Client: Which surface of the target, a Burkholderiales hemerythrin, does this antibody Fv cover?

Consultant: A mostly helical face, rich in acidic side chains, with hydrophobic patches among them. All the structures and shifts in binding we discuss come from computation, not measurement.

Client: Here is the target: MDNIYEALRESHDLQRKLCRQLVRIKPEDPRAQEIYRELRIELAAHAAAEERFLYAPILLDDLGLKPSRHALSEHHEIDECVEALGEARDNPKAWPELAKKLSHEVHHHLKEEETKFFQLSGKILSELQKSSLAGKYRRDLKRMRGVVA

And the starting design: VH: EVQLQESGPSLVKPSQTLSLTCSVTGDSTSRDAWSWIRKFPGNKLEYMGYIIQLDFTYYHPSLKSRISITRDTSKNQHYLQLSSVTTEDTATYYCANDRLTYWGEGTLVTVSA VL: DIVLTQSPATLSVTPGDSVSLSCRASQSVSQFFHWYQQKSHESPRLLIKYALIRSSGIPSRFSGSGSGTDFTLSINSVETEDFGMYFCQQRESKPRTFGGGTKLEIK

Folding the sequences together gives this model.
Amino acid sequence: MDNIYEALRESHDLQRKLCRQLVRIKPEDPRAQEIYRELRIELAAHAAAEERFLYAPILLDDLGLKPSRHALSEHHEIDECVEALGEARDNPKAWPELAKKLSHEVHHHLKEEETKFFQLSGKILSELQKSSLAGKYRRDLKRMRGVVA
Amino acid sequence: EVQLQESGPSLVKPSQTLSLTCSVTGDSTSRDAWSWIRKFPGNKLEYMGYIIQLDFTYYHPSLKSRISITRDTSKNQHYLQLSSVTTEDTATYYCANDRLTYWGEGTLVTVSA
Amino acid sequence: DIVLTQSPATLSVTPGDSVSLSCRASQSVSQFFHWYQQKSHESPRLLIKYALIRSSGIPSRFSGSGSGTDFTLSINSVETEDFGMYFCQQRESKPRTFGGGTKLEIK
């Protein structure tokens, strides 16, 4: 049976792949904008689904409060990095620095989640919740990809 | 696009709590983030803090022990409370969205005996 | 805290002059740097975002340049409605900070 952490890691792996591609590609390559678009969609859709189906459930426990605050602050910072990079689409000097900053913020966030946040949430969520939330997250992720595209 | 309007008392006595309401109209969602900024006499601007999704907040370190930012999404309002005020808290207070593209009109709050 | 130092503090000009306002950051803020205008009895208005990009509705006589630590707001041919305060802001590091402002006034 699927669980929420396996589902989240699938999106995390895609995000890391897209970040690596984004940083390596030359800004003037037309594929740079396609990679940016795919990353923007995945980041926004993942954040929305994760907030609804991981963060919100664990906030019913006091142990979840501080970790969720930190994670949400990082989602907010990533959102700004995505916007800043989009505003720099026609600025070949600014684009590489902003792409590296976005990639750094995403990698930092995902590492903290996978090494610390998931373990904490595992102490809060029941085995039934881990399974049921996976399905809810996956459905909402797919829906949100369409909404934010 | 949104519109923001501050409301609350214009005069507060020292040691009291300053309380302001920001009313938001227009297109907004629960993922929107809202900021409070103040401008002191002499044109110094201070970013006070913000509230984001799930009601989590960030506060300027110098204000952390005295500030509270909250919201009521059913009323499209968010609130600033600043406790234990002194005359140094006299300022024009603004609410704004997170990116500071939309600002309220501002409200002058004077702290005086 | 990142300190933003604006210069000059006051700039007295005649309409039609072209001017440059400077803002220097105490450490790099990359492109997370913005300019605001505030006229008397009005709220601040975003002029330039991410150092370089005019916000929606901002006249083309306004432009921004710089990255890292040194930033400039340029106004070509100042108009009477441009007089007021100009503030820079950084959002690279918390706390988010503003510069002390430059007053643009009629000579």

Consultant: That design is our first reference. Binder residues carry HC or LC, for heavy or light chain, and unprefixed residues are the target's. Numbering runs sequentially along each chain, not by an antibody scheme.

Client: Round 1 is HC D98G + LC K94P. The aspartate hydrogen-bonds to H76, while the lysine bonds to S73 and pairs with E77. What happens?

Consultant: The pair is predicted to impair binding. Neither replacement holds a contact, and new hydrogen bonds from HC T57 and HC Y58 to R69 apparently cannot compensate.

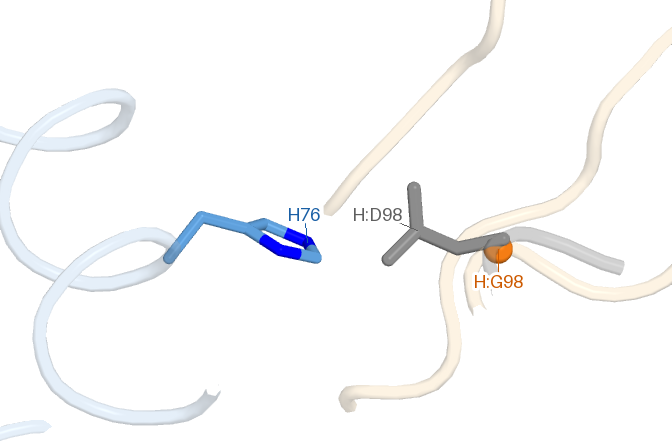
HC D98G near H76, with the old side chain gray, the new one orange and target residues blue. In every panel, a dashed line is a polar contact in that particular model; the discussion ignores those that don't recur across predictions.

Client: Round 2 is HC I52D + HC F56I. The isoleucine lies against L72 and H76, the phenylalanine against L59, L65, S68, R69 and L72.

Consultant: Predicted binding is about unchanged, so the reference stays. HC D52 only grazes its neighbours, and HC I56 keeps L59, R69 and L72. Small gains elsewhere may offset the losses.

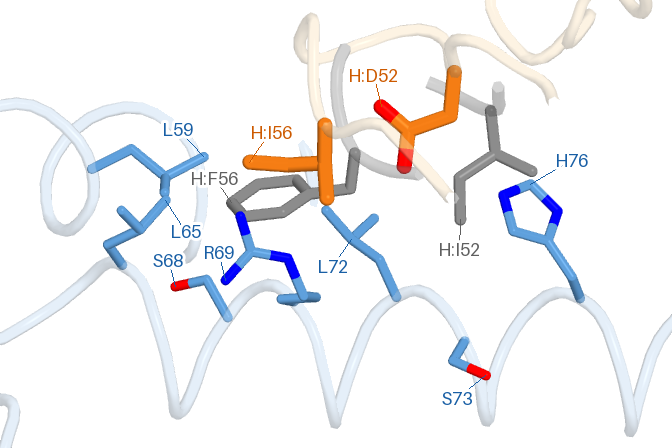
HC I52D + HC F56I with L59, R69, L72 and H76.

Client: In round 3, HC T29N + HC D98G changes a threonine with no steady contact and the aspartate on H76.

Consultant: This greatly underperforms in silico. HC N29 stays unengaged, and the glycine loses the H76 bond, a likely cost. The contacts don't explain why the drop exceeds that of round 1.

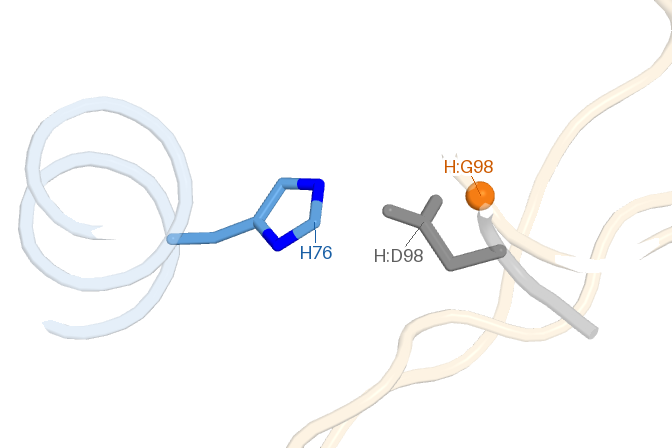
HC D98G beside H76.

Client: What about round 4, HC R31G + HC R99K? The first arginine forms salt bridges with E51 and D79; the second rests on E80 and pairs with E83.

Consultant: It is inferior by the score. HC K99 bridges D79 and E83, but HC G31 has no lasting contact. Removing a positive charge from this acidic face probably hurts.

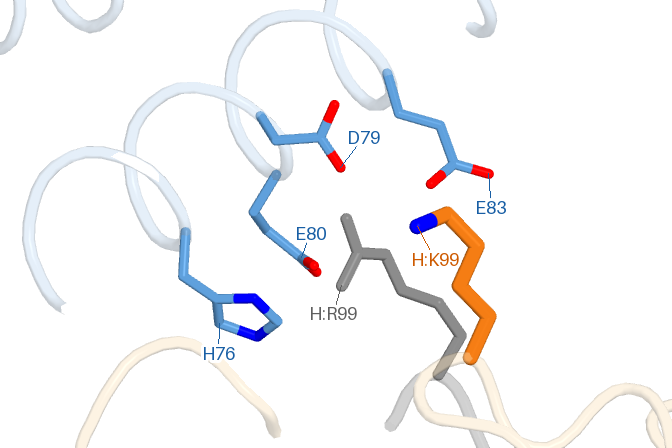
HC R99K with D79, E80 and E83.

Client: Round 5 replaces the same salt-bridging arginines, as HC R31N + HC R99Y.

Consultant: That design is predicted to bind worse. The tyrosine lies against E80 and E83, and the asparagine finds no partner. Neutral side chains seem to be poor substitutes for the charge pairs.

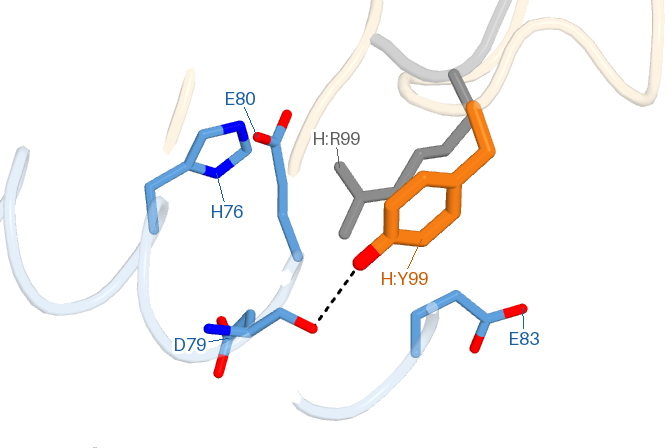
HC R99Y with D79, E80 and E83.

Client: Round 6 is HC Y50S + LC H34R. The tyrosine sits against H76, and the histidine brushes E80.

Consultant: It is predicted to diminish binding sharply. No reliable model of the complex emerges, so contacts cannot explain it. Losing the ring or crowding in an arginine are only guesses.

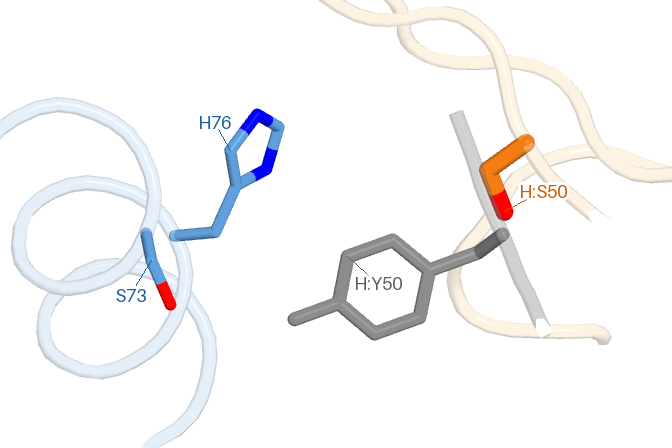
HC Y50S near S73 and H76.

Client: Round 7, HC D98G + HC L100G, alters the H76-bonding aspartate and a leucine with no stable target contact.

Consultant: It underperforms in silico. Neither glycine engages the target, and the loop may become floppier. Every design with HC D98G loses the H76 bond and the HC R99 contact with E80, which suggests the aspartate matters, though it never changes alone.

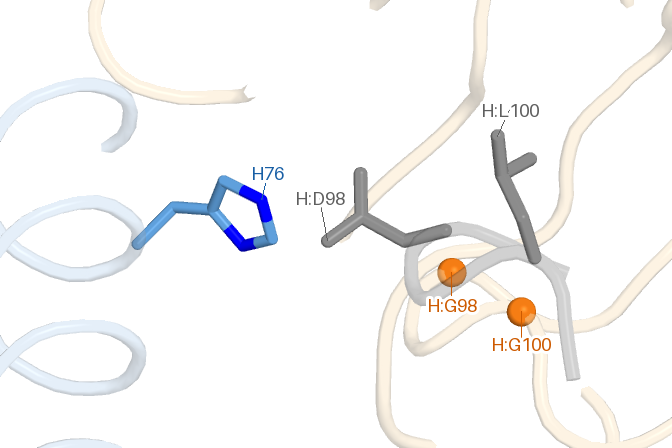
HC D98G + HC L100G near H76.

Client: And round 8, HC L54Y + HC R99Q? The leucine touches L72, the arginine E80 and E83.

Consultant: The combination is predicted to impair binding. HC Y54 still meets L72, while HC Q99 hydrogen-bonds to E83. Trading a salt bridge for a neutral bond is the likelier cost.

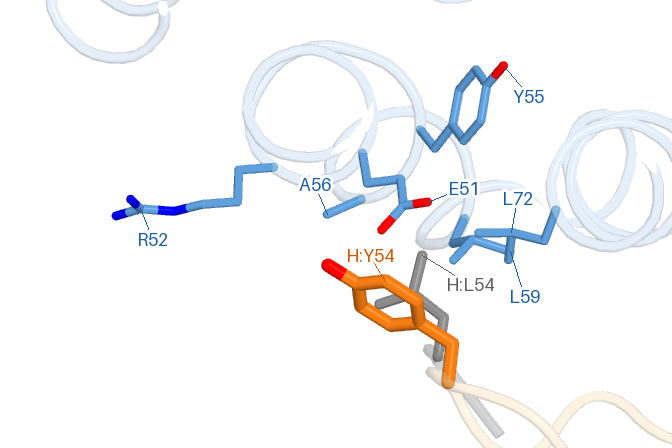
HC L54Y with Y55, A56, L59 and L72.

Client: Round 9 is HC R99Q + LC Y50N, changing that arginine and a tyrosine lying over A84 and E87.

Consultant: This is far inferior by the score. The glutamine touches E83 without bonding, and the asparagine hardly reaches A84 or E87. Lost ring coverage plausibly compounds the lost charge.

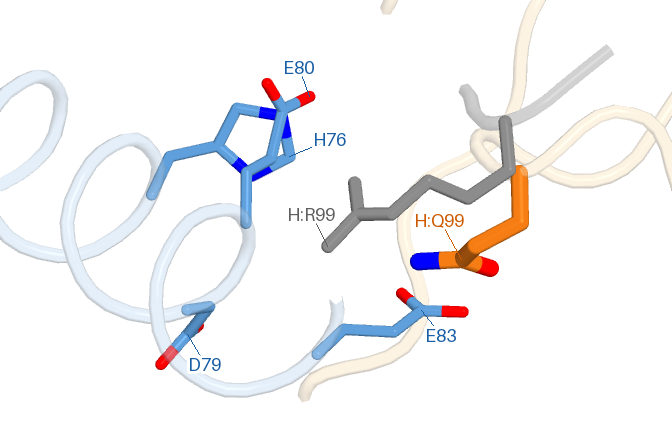
HC R99Q with D79, E80 and E83.

Client: Round 10 is LC F32Y + LC Y50N. The phenylalanine contacts E80, C81, A84, L98 and K101, and LC Y50 again covers A84 and E87.

Consultant: It is predicted to bind much worse. LC Y32 gives up E80 and A84, and LC N50 keeps only A84. The added hydroxyl may fit poorly, but the asparagine, shared with round 9, is also suspect.

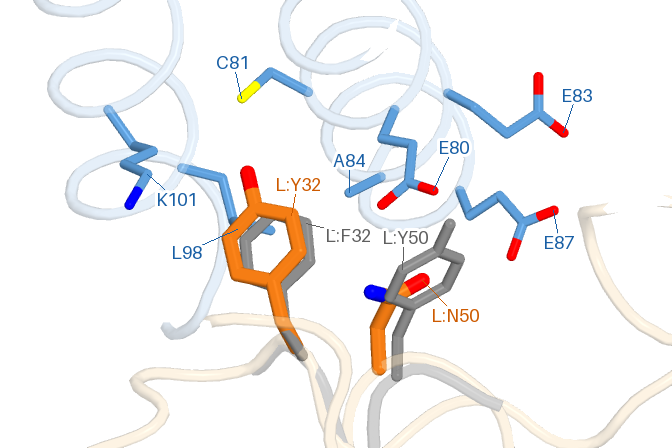
LC F32Y + LC Y50N with E80, C81, A84, E87 and L98.

Client: Round 11 is HC F56N + LC S30T. The phenylalanine spans the patch from L59 to L72; the serine has no steady contact.

Consultant: This outperforms the reference in silico and replaces it, so both substitutions carry forward. HC N56 hydrogen-bonds to the side chain and backbone of R69 while still touching L72. LC T30 stays unengaged, so the amide's bonds are the probable source of the gain.

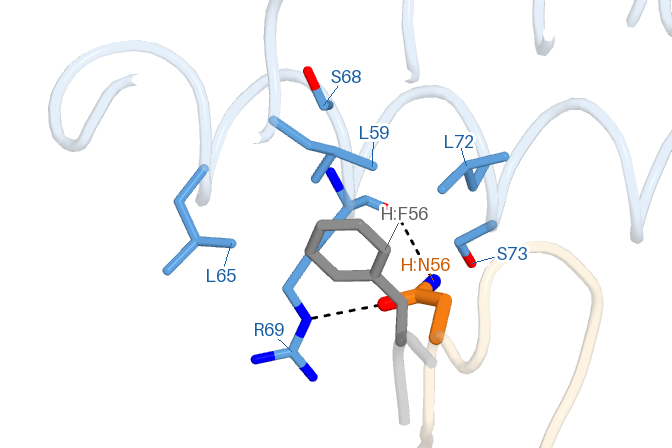
HC F56N with L59, S68, R69 and L72.

Client: Round 12 is LC F32Q + LC R91H. The ring now touches E80, C81 and K101, and the arginine pairs with E80.

Consultant: These are predicted to diminish binding. Both replacements merely skim E80. LC R96 picks up a salt bridge there, apparently too little to replace the ring and the original charge pair.

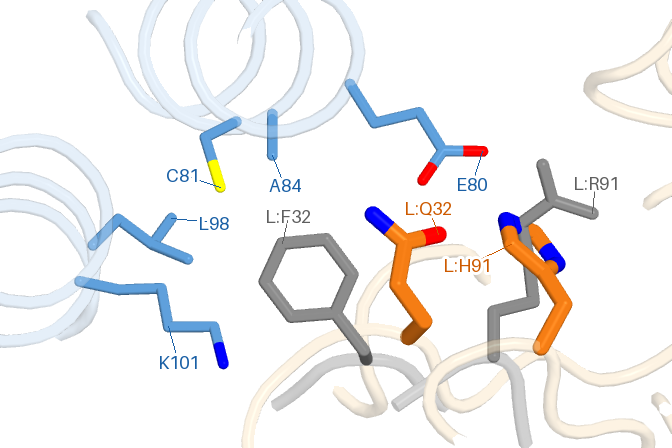
LC F32Q + LC R91H with E80, C81 and K101.

Client: In round 13, HC N56F + LC Q31N replaces the asparagine bonded to R69 and a glutamine lightly touching A94, E97 and L98.

Consultant: The result is inferior by the score. Phenylalanine recovers its broad patch but lacks the R69 bonds, and LC N31 grazes only A94. That supports a role for those bonds without isolating it.

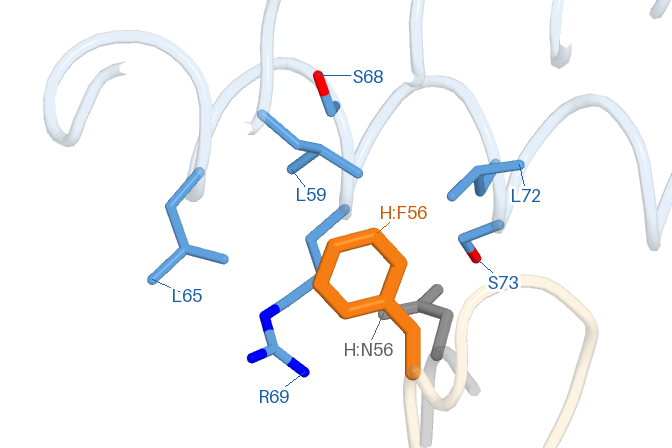
HC N56F with L59, L65, R69 and L72.

Client: Round 14 is LC Q31L + LC R96K, changing the same glutamine and an arginine that brushes H76 and E80.

Consultant: The pair is predicted to boost binding, and both substitutions enter the reference. LC L31 settles against A94, E97 and L98, and LC S67 gains a hydrogen bond to E97. LC K96 hardly meets E80, so leucine's nonpolar fit is the more likely reason.

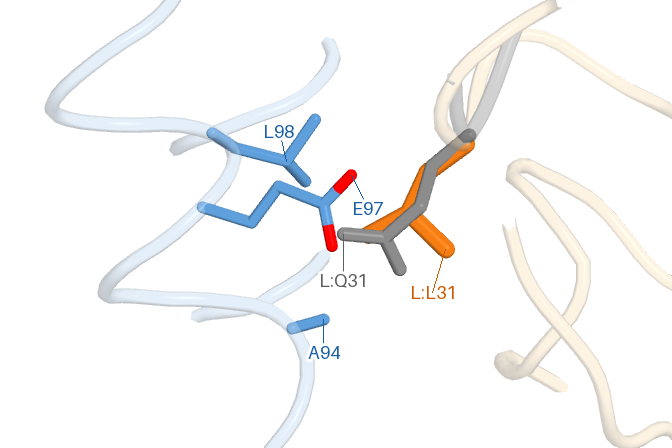
LC Q31L with A94, E97 and L98.

Client: Round 15 is LC F32K + LC L52W. The phenylalanine rests on E80, C81, L98 and K101, the leucine on K93 and A94.

Consultant: It underperforms by a wide margin in silico. LC K32 bridges E77 and E80 but leaves C81, L98 and K101. The tryptophan keeps only A94, and the LC S67 bond disappears. Extra salt bridges seemingly cannot replace close packing here.

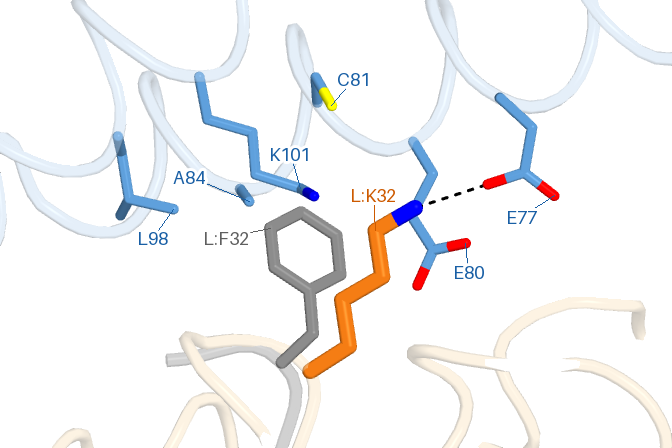
LC F32K with E77, E80, C81, L98 and K101.

Client: Round 16 is HC A33P + LC L31G. The alanine grazes H76, and the leucine covers A94, E97 and L98.

Consultant: It is predicted to impair binding severely. The proline meets H76 and LC K96 pairs with E80, but the glycine leaves its patch bare and the LC S67 bond is lost. That fits a need for nonpolar bulk at LC 31, although proline could also distort its loop.

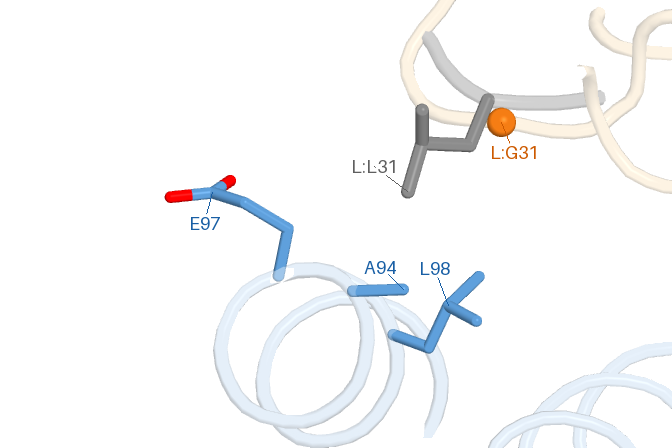
LC L31G with A94, E97 and L98.

Client: Which design is best overall?

Consultant: The one from round 14, carrying HC F56N + LC S30T + LC Q31L + LC R96K. It is predicted to bind far better than the start, and its interface is modelled with confidence. Its sequence: VH: EVQLQESGPSLVKPSQTLSLTCSVTGDSTSRDAWSWIRKFPGNKLEYMGYIIQLDNTYYHPSLKSRISITRDTSKNQHYLQLSSVTTEDTATYYCANDRLTYWGEGTLVTVSA VL: DIVLTQSPATLSVTPGDSVSLSCRASQSVTLFFHWYQQKSHESPRLLIKYALIRSSGIPSRFSGSGSGTDFTLSINSVETEDFGMYFCQQRESKPKTFGGGTKLEIK

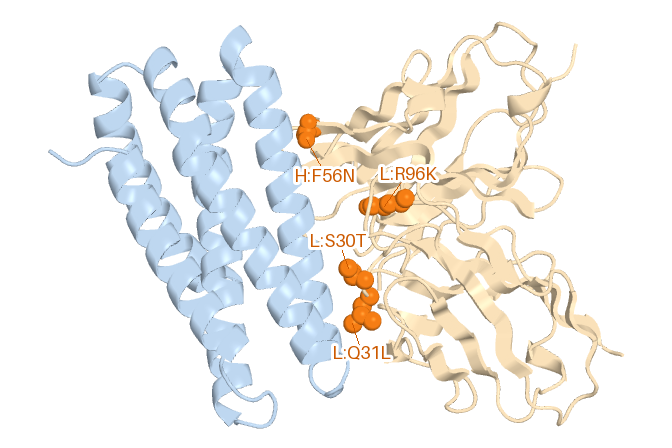
The final complex, target pale blue and binder pale orange, with side chains that differ from the start as orange spheres.

Client: So what does this target want from a binder?

Consultant: Substitutions always come in pairs here, so each preference is an inference. The predictions favor positive side chains facing the acids: HC R31 at E51 and D79, HC R99 at E83, LC R91 at E80 and LC K94 at E77. They favor keeping HC D98 and HC Y50 around H76, LC F32 against C81 and L98, and LC Y50 over A84. Toward the edges, they favor a hydrogen-bonding amide at HC 56 for R69 and a leucine at LC 31 for A94 and L98.

They disfavor glycine at contact positions, neutral replacements for the salt-bridging arginines, and swapping the rings at HC 50, LC 32 or LC 50 for polar or charged side chains, even when new salt bridges form.